# Antibody Fv mutations against a Roseobacter DUF3489 protein

The target was a DUF3489 domain-containing protein from uncultured Roseobacter sp.

Target sequence: MTITHSSNQRTGVSGRARARPTRQAELRKLLARKSGASIAQIQKTFGWQPHTVRAAISAQRKSGSVIVRSKTDKGSMYRIVEESGSQ

Starting Fv, numbered sequentially along each chain: VH: DVQLVESGGGLVQPGGSRKLSCAASGFTFSSYNMHWVRQAPEMGLEWVAYIRDDGSTKYYGDTVKGRFTISRDNPKNTLFLQMTSLRSEDTAMYYCARFNHSIGAKHFAIDYWGQGTSVTVSS VL: NIMLTQSPSSLAVSAGERVTMSCKSTQSLDVEGQNRSLLAWYQQKPGQSPKLLIYWASTRASGVPDRFTGSGSGTDFTLTINSVQPEDLAVYYCHQFVSLHTFGGGTKLEIK

Computed backbone of the complex, before any changes:
């Protein structure tokens, strides 16, 4: 089974003359907050659909992050526990 | 070998201030999240504070929030706890603690503790 | 805030006996989609600093004898010592880090 999705967006909005954080690095920063982030907050921040948000969270887990989910009456909050700087 | 050596404790009057230090050696200090945990005489462990490996994020226990400040000097391999407005209930042994999340480590928890430094707040 | 309640607060047993102690959480400590919980156990012998025993609720830390067994999930966790040895005299603490950090009140184990 081969993965067939065409993903060629790896850059932010600003120019290439400066180092800029990847979308995964920006997401990691958002998830590392004390309260974490909801799917809706991540959607709003990055302009993503819900399935893209969930895939990005899954990618954070695959890179070694420990992510907990808290169920609330307004949806799930996701947060990185003890963020590792080496992963 | 991993070592964490706390210093700066002692006797202090209520309302006073004290800065604790923890000298780290035997590991890459700047790659580890660090904690302070305290233990009052004949009592259990109480988490005090957390600081991320790069110093950018800090959290505090409710009993010390607003009075204590955790910080680190990564080039000097040193963790600090600045304590102000000290109260008798702050009397405790203060431990420096390393949270292990390095690549290849299996101990996702606090894996090393210092010997502690004692702070006594009394008139 | 997540609270941890340990029981019993103390107990005394003879060497060779099996000991079971409990840690109960006010909220689940499980990690979604994984068979793992963010609970650790520490051993503190008299006059010493705490030492890591168990992490992920059931995984022994390096150098910890296999008589120590961690088990449980959700809100209920157990530390078992199958054949207690004299050197196991200590206070045992559970620790959660799902939301900030909380330690249980400890279980003091004495050996007759």
């Amino acid at each position: 089974m081969t993965i067939t999705h065409s993903s060629n967006q790896r850059t932010g909005v600003s120019g290439r003359a400066r180092a800029r954080p990847t979308r995964q690095a920006e997401l990691r920063k958002l998830l590392a907050r004390k309260s974490g982030a909801s799917i809706a907050q991540i959607q709003k921040t990055f302009g993503w659909q819900p399935h893209t948000v969930r895939a990005a969270i899954s990618a954070q887990r695959k890179s070694g992050s420990v992510i907990v989910r808290s169920k609330t009456d307004k949806g799930s909050m996701y947060r990185i526990v003890e963020e590792s700087g080496s992963q | 070998d991993v070592q964490l050596v706390e210093s700066g404790g002692g006797l202090v009057q209520p309302g006073g201030s004290r800065k604790l230090s923890c000298a780290a050696s035997g590991f890459t200090f700047s790659s580890y999240n660090m904690h302070w945990v305290r233990q009052a005489p004949e009592m259990g462990l109480e988490w005090v504070a957390y600081i991320r490996d790069d110093g950018s994020t800090k959290y505090y226990g409710d009993t010390v929030k607003g009075r204590f400040t955790i910080s680190r000097d990564n080039p000097k391999n040193t963790l600090f706890l600045q304590m102000t407005s000290l109260r008798s209930e702050d009397t405790a042994m203060y431990y420096c603690a390393r949270f292990n999340h390095s690549i290849g480590a299996k101990h996702f928890a606090i894996d090393y503790w210092g010997q502690g430094t004692s702070v006594t707040v009394s008139s | 805030n997540i609270m941890l309640t340990q029981s019993p607060s103390s107990l005394a047993v003879s060497a060779g006996e099996r000991v079971t102690m409990s840690c109960k959480s006010t909220q689940s400590l499980d990690v979604e989609g994984q068979n793992r919980s963010l609970l650790a156990w520490y051993q503190q012998k008299p006059g010493q600093s705490p030492k890591l025993l168990i992490y992920w609720a059931s995984t022994r830390a390096s150098g910890v004898p296999d008589r120590f067994t961690g088990s449980g999930s959700g809100t209920d966790f157990t530390l078992t010592i199958n054949s207690v040895q004299p050197e196991d005299l200590a206070v045992y603490y559970c620790h959660q880090f799902v939301s900030l950090h909380t330690f249980g009140g400890g279980t003091k184990l004495e050996i007759k």

All structures and binding changes here were computed predictions rather than measurements.

## Heavy F99Y/light L100F

In terms of predicted binding, heavy F99Y/light L100F was a step back from the starting design. Light F100 still rested against target K34, but heavy Y99 gave up the contact with target E82, and heavy N33 and H35 lost their hydrogen bonds to that glutamate. The added hydroxyl may have disturbed the E82 site, though the mutations were not separated.

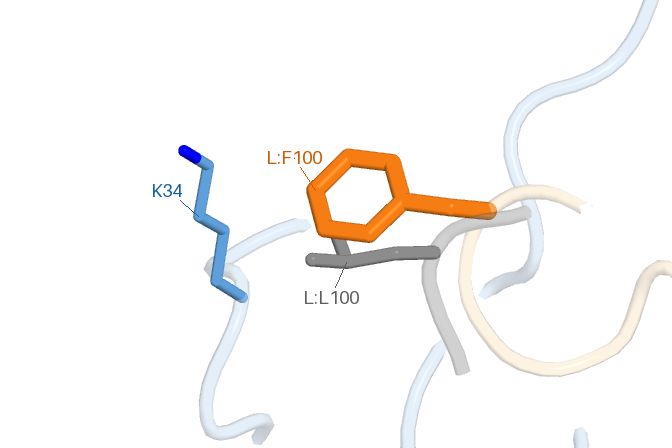
Light L100F beside target K34, with the old side chain gray, the new one orange and target residues blue. Dashes in these pictures mark polar contacts in a single prediction; the discussion ignores those that don't recur across predictions.

## Heavy R52S/light L38N

With heavy R52S/light L38N, predicted binding got much worse, and no reliable complex emerged. Heavy R52 had formed a salt bridge with target E83, while light L38 had covered target V66 and V81. Serine removed the charge and asparagine put a polar group by the valines, so either could have been responsible.

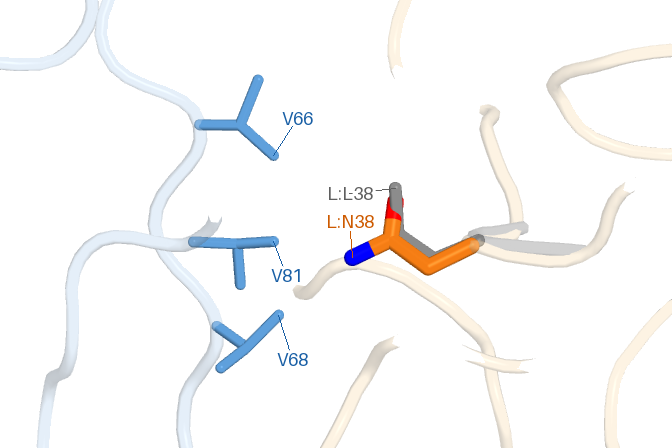
Light L38N laid onto the earlier pose, with target V66, V68 and V81.

## Light E32D/L100A

Between the starting design and light E32D/L100A, neither was the better predicted binder. The shorter light D32 kept the salt bridges to target R61 and R69, while light A100 no longer reached target K34. Charge probably mattered more than length at light 32, and the leucine contact seemed dispensable.

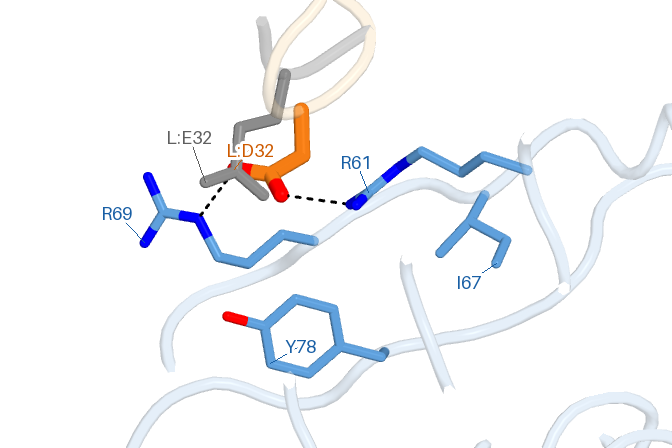
Light E32D with target R61, I67, R69 and Y78.

## Heavy N33D/light L100G

For modelled binding, heavy N33D/light L100G was a large step backward, leaving the complex uncertain. Heavy N33 had hydrogen-bonded to target E82 and the E83 backbone. Aspartate would put a negative charge beside both glutamates, although glycine could also have loosened the light-chain loop at target K34.

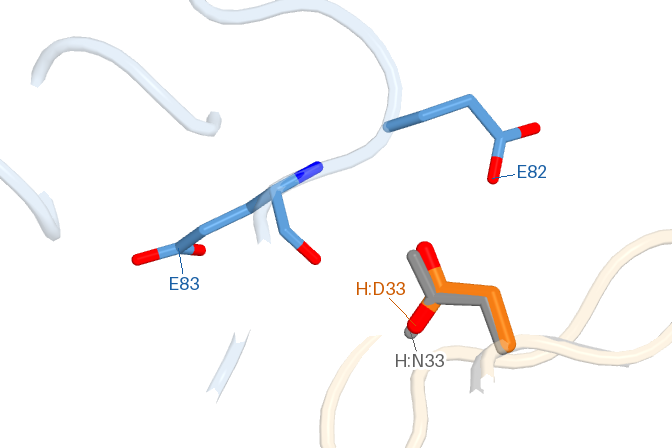
Heavy N33D laid onto the earlier pose, with target E82 and E83.

## Heavy R52Y/F108Y

When it came to heavy R52Y/F108Y, predicted binding got worse. Heavy Y52 lay against target S84 and G85, giving up the E83 salt bridge. Heavy Y108 stayed on target V66 and V81 and hydrogen-bonded to the E82 backbone. The new contacts may not have repaid the lost charge pair. The starting design remained the current lead.

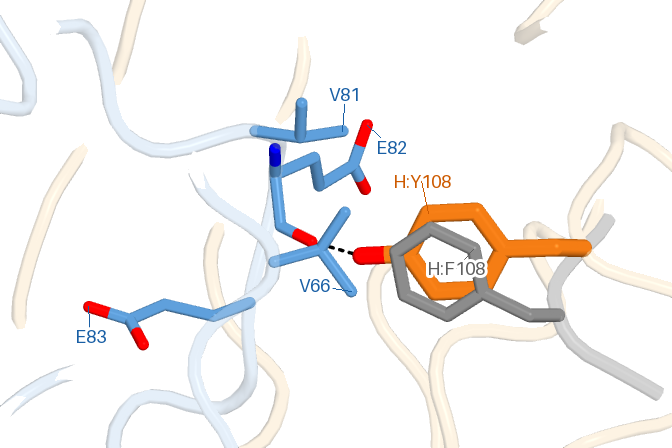
Heavy F108Y with target V66, V81, E82 and E83.

## Light V98H/S99F

Of the current lead and light V98H/S99F, the variant was the better predicted binder. Light H98 preserved the contact with target V68 and the backbone hydrogen bond to target R79. Light S99 had only grazed R79, whereas F99 lay against both it and target K34. Aromatic rings suit the long stems of lysine and arginine, a plausible explanation, though neither mutation was tested alone. Both were carried forward.

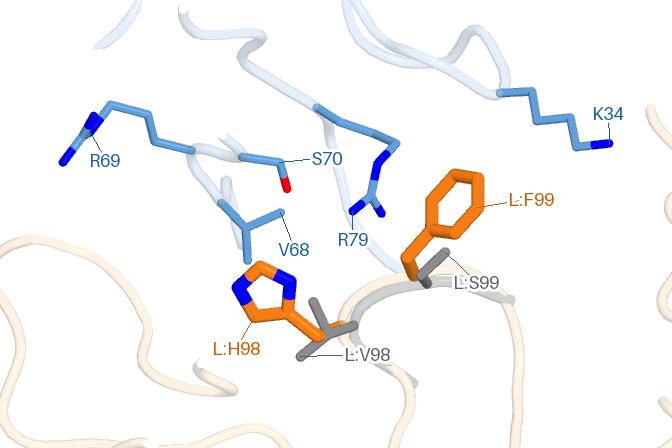
Light V98H/S99F with target K34, V68, R69, S70 and R79.

## Heavy F99Y/light F99Y

In predicted binding, heavy F99Y/light F99Y fell far behind the current lead. Both rings kept their partners, target E82 for heavy and target K34 and R79 for light. Heavy N33 lost its bond to the E82 backbone and heavy I103 left target G64, but these changes hardly explained so large a drop.

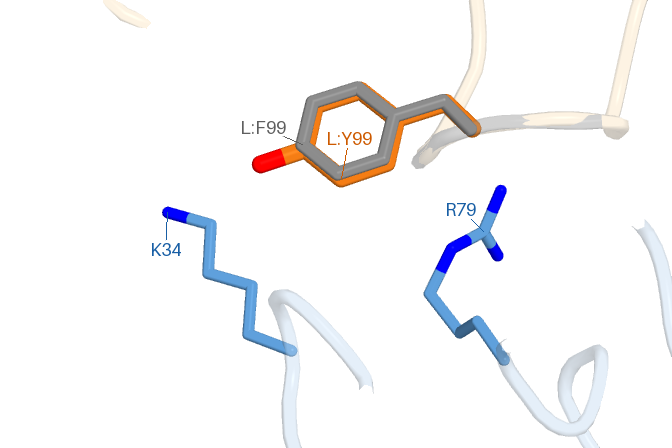
Light F99Y with target K34 and R79.

## Heavy F99I

With heavy F99I, modelled binding got much worse. Isoleucine did not maintain the contact with target E82, heavy N33 lost its bonds to that residue, and heavy D53 lost one to target S84. This single mutation suggested that the flat phenyl ring helped position E82 for its polar partners.

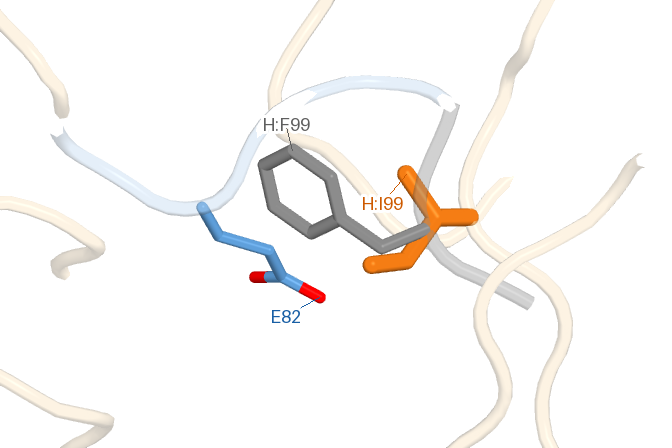
Heavy F99I beside target E82.

## Heavy Y59E/light L38F

Of the current lead and heavy Y59E/light L38F, the lead was by far the better predicted binder. Heavy E59 traded tyrosine's packing and backbone hydrogen bond at target K34 for a salt bridge. Light F38 reached target V68 as well as V66 and V81, but heavy F108 lost V81 and light W56 lost V66. The larger ring may have crowded its neighbors, though either mutation could have hurt.

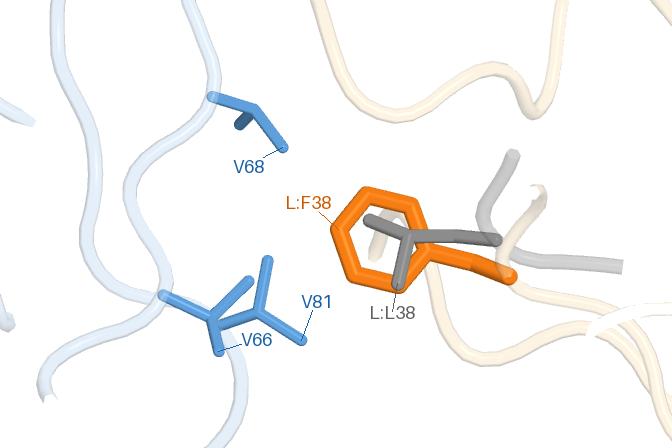
Light L38F with target V66, V68 and V81.

## Heavy F99K

For predicted binding, heavy F99K was a major setback. Lysine replaced the ring contact with a salt bridge to target E82, but the pose shifted. Heavy N33 and H35 lost their bonds to E82, and heavy R52 moved near the like-charged target R28. The charge pair apparently could not replace the hydrogen-bond network.

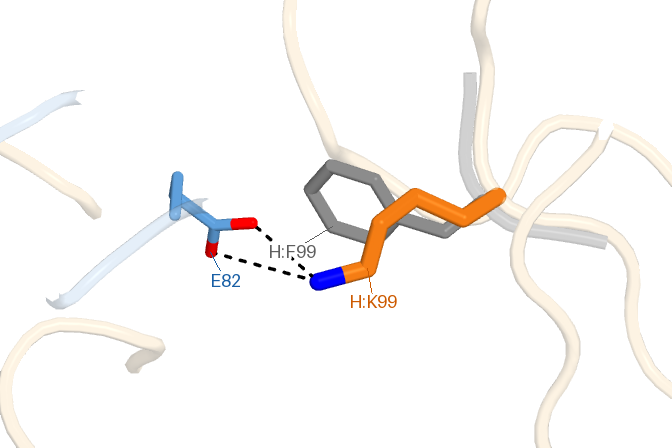
Heavy F99K beside target E82, with the old binder laid onto the new pose.

## Light L38D

When it came to light L38D, predicted binding dropped sharply, with no dependable binding arrangement. Leucine had given target V66 and V81 a nonpolar partner. Burying a carboxylate there would probably cost its hydration and offer little in return.

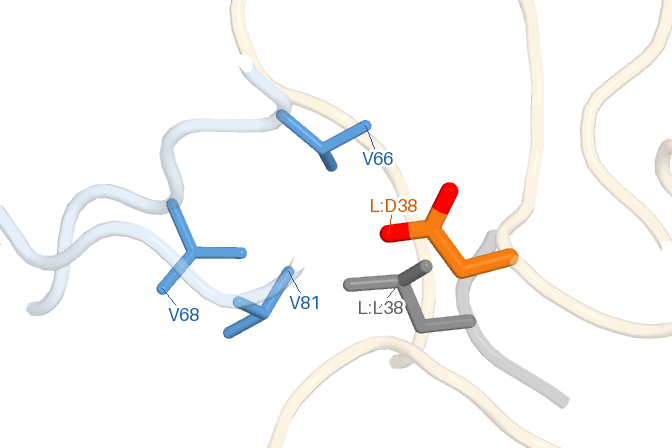
Light L38D with target V66, V68 and V81.

## Heavy D53H/F99V

Between the current lead and heavy D53H/F99V, the predictions strongly preferred the lead, and the variant could not be placed reliably. Heavy D53 had hydrogen-bonded to target S84 and the G85 backbone, which histidine might not manage. Valine also removed the ring beside target E82, so the blame could not be divided.

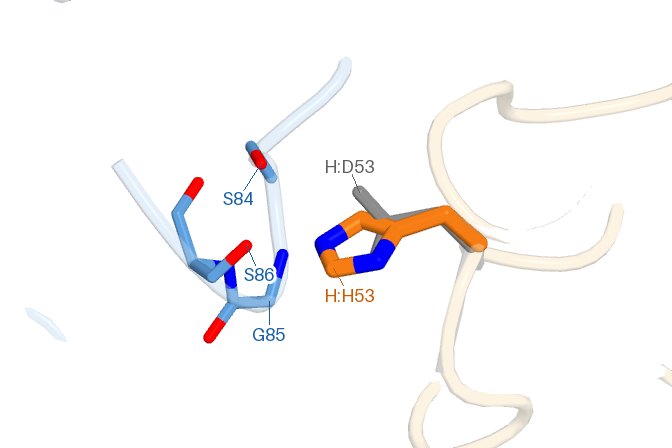
Heavy D53H laid onto the earlier pose, with target S84, G85 and S86.

## Heavy N33S

In modelled binding, heavy N33S was a step down from the current lead. Serine still hydrogen-bonded to the target E82 side chain but lost the E82 and E83 backbone bonds. Asparagine's longer amide, both donor and acceptor, seemed better able to span these partners.

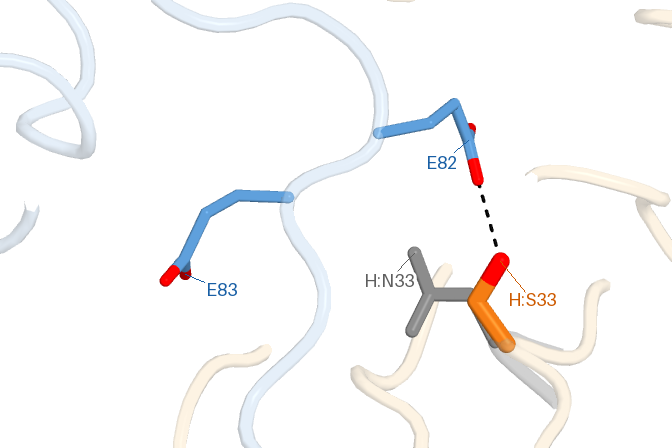
Heavy N33S with target E82 and E83.

## Heavy I103Y

With heavy I103Y, predicted binding stayed about where it was. Tyrosine kept the contact with target G64 and added target V66, but the extra surface apparently contributed little, and the mutation was not kept.

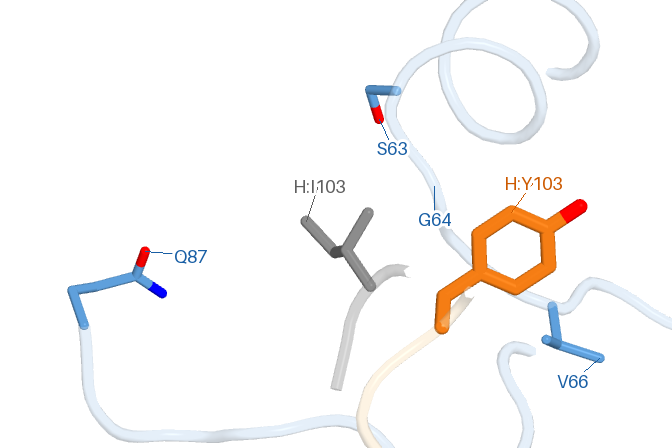
Heavy I103Y with target S63, G64, V66 and Q87.

## Heavy H101R

Of the current lead and heavy H101R, the better predicted binder was the variant. Histidine had rested against target E82 and S84. Arginine instead hydrogen-bonded to the target G64 backbone and lay along target Q87, while heavy I103 lost its G64 contact. No salt bridge appeared, so reach and hydrogen bonding were the likelier explanation. This design became the current lead.

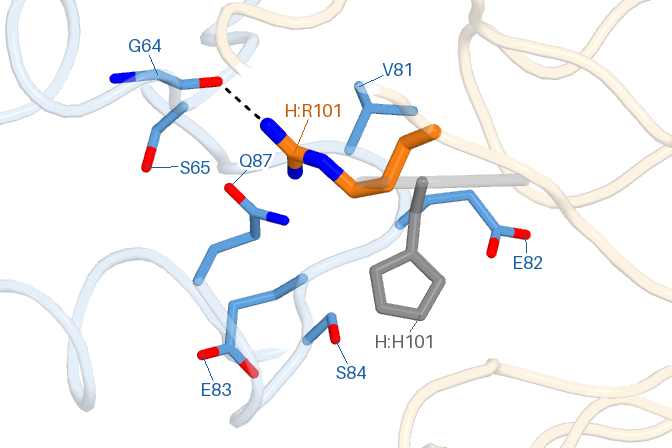
Heavy H101R with target G64, S65, V81, E82, E83, S84 and Q87.

## Light L38Y

In terms of predicted binding, light L38Y was far behind the current lead and gave no trustworthy complex. Tyrosine was probably too bulky, and its tip too polar, for leucine's place against target V66 and V81.

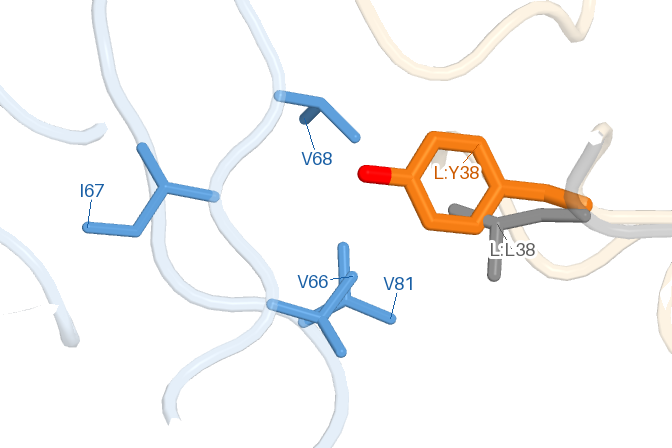
Light L38Y laid onto the earlier pose, with target V66, I67, V68 and V81.

## Heavy Y59D/F99W

With heavy Y59D/F99W, modelled binding got much worse. Heavy D59 swapped tyrosine's packing and backbone bond at target K34 for a salt bridge. Heavy W99 still touched target E82, but heavy N33 lost its E82 backbone bond, R52 its salt bridge to target E83, and D53 its bond to target S84. The larger ring may have displaced this stretch, though its effect was not isolated.

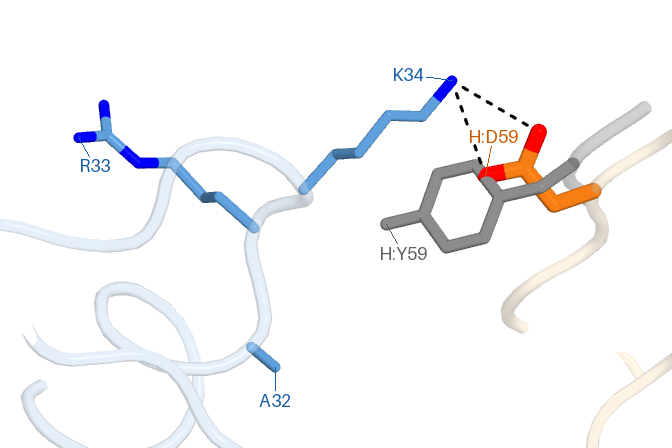
Heavy Y59D with target A32, R33 and K34.

## The final design and what the target wants

The best design combined light V98H/S99F with heavy H101R and was predicted to bind far better than the start.

Final sequence: VH: DVQLVESGGGLVQPGGSRKLSCAASGFTFSSYNMHWVRQAPEMGLEWVAYIRDDGSTKYYGDTVKGRFTISRDNPKNTLFLQMTSLRSEDTAMYYCARFNRSIGAKHFAIDYWGQGTSVTVSS VL: NIMLTQSPSSLAVSAGERVTMSCKSTQSLDVEGQNRSLLAWYQQKPGQSPKLLIYWASTRASGVPDRFTGSGSGTDFTLTINSVQPEDLAVYYCHQFHFLHTFGGGTKLEIK

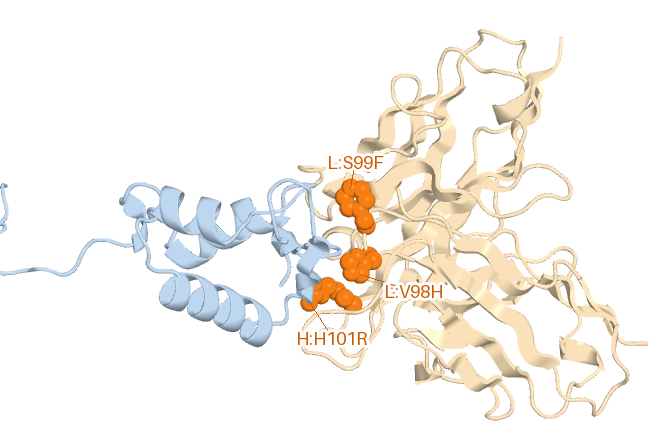
The final complex, with the target pale blue, the binder pale orange and side chains differing from the start as orange spheres.

The predictions favored surrounding target E82 with hydrogen-bonding side chains (heavy N33, heavy H35 and light H101) and a plain phenyl ring at heavy 99. Further along, heavy R52 supplied a positive charge for target E83, and heavy D53 an acceptor for S84 to S86.

Target V66 and V81 suited a nonpolar, leucine-sized side chain at light 38, alongside heavy F108. Target R61 and R69 paired with an acid of either length at light 32. The modelled gains came from histidine and phenylalanine together at light 98 and 99, facing target V68, K34 and R79, and from a long donor at heavy 101 reaching the target G64 backbone.

The predictions argued against shortening heavy N33, replacing heavy F99, or putting polar or bulky groups at light 38. Designs that dropped heavy R52 or made heavy Y59 acidic also fared worse, though always with a second mutation. A new salt bridge was no guarantee of better predicted binding when it came at the expense of existing packing and hydrogen bonds.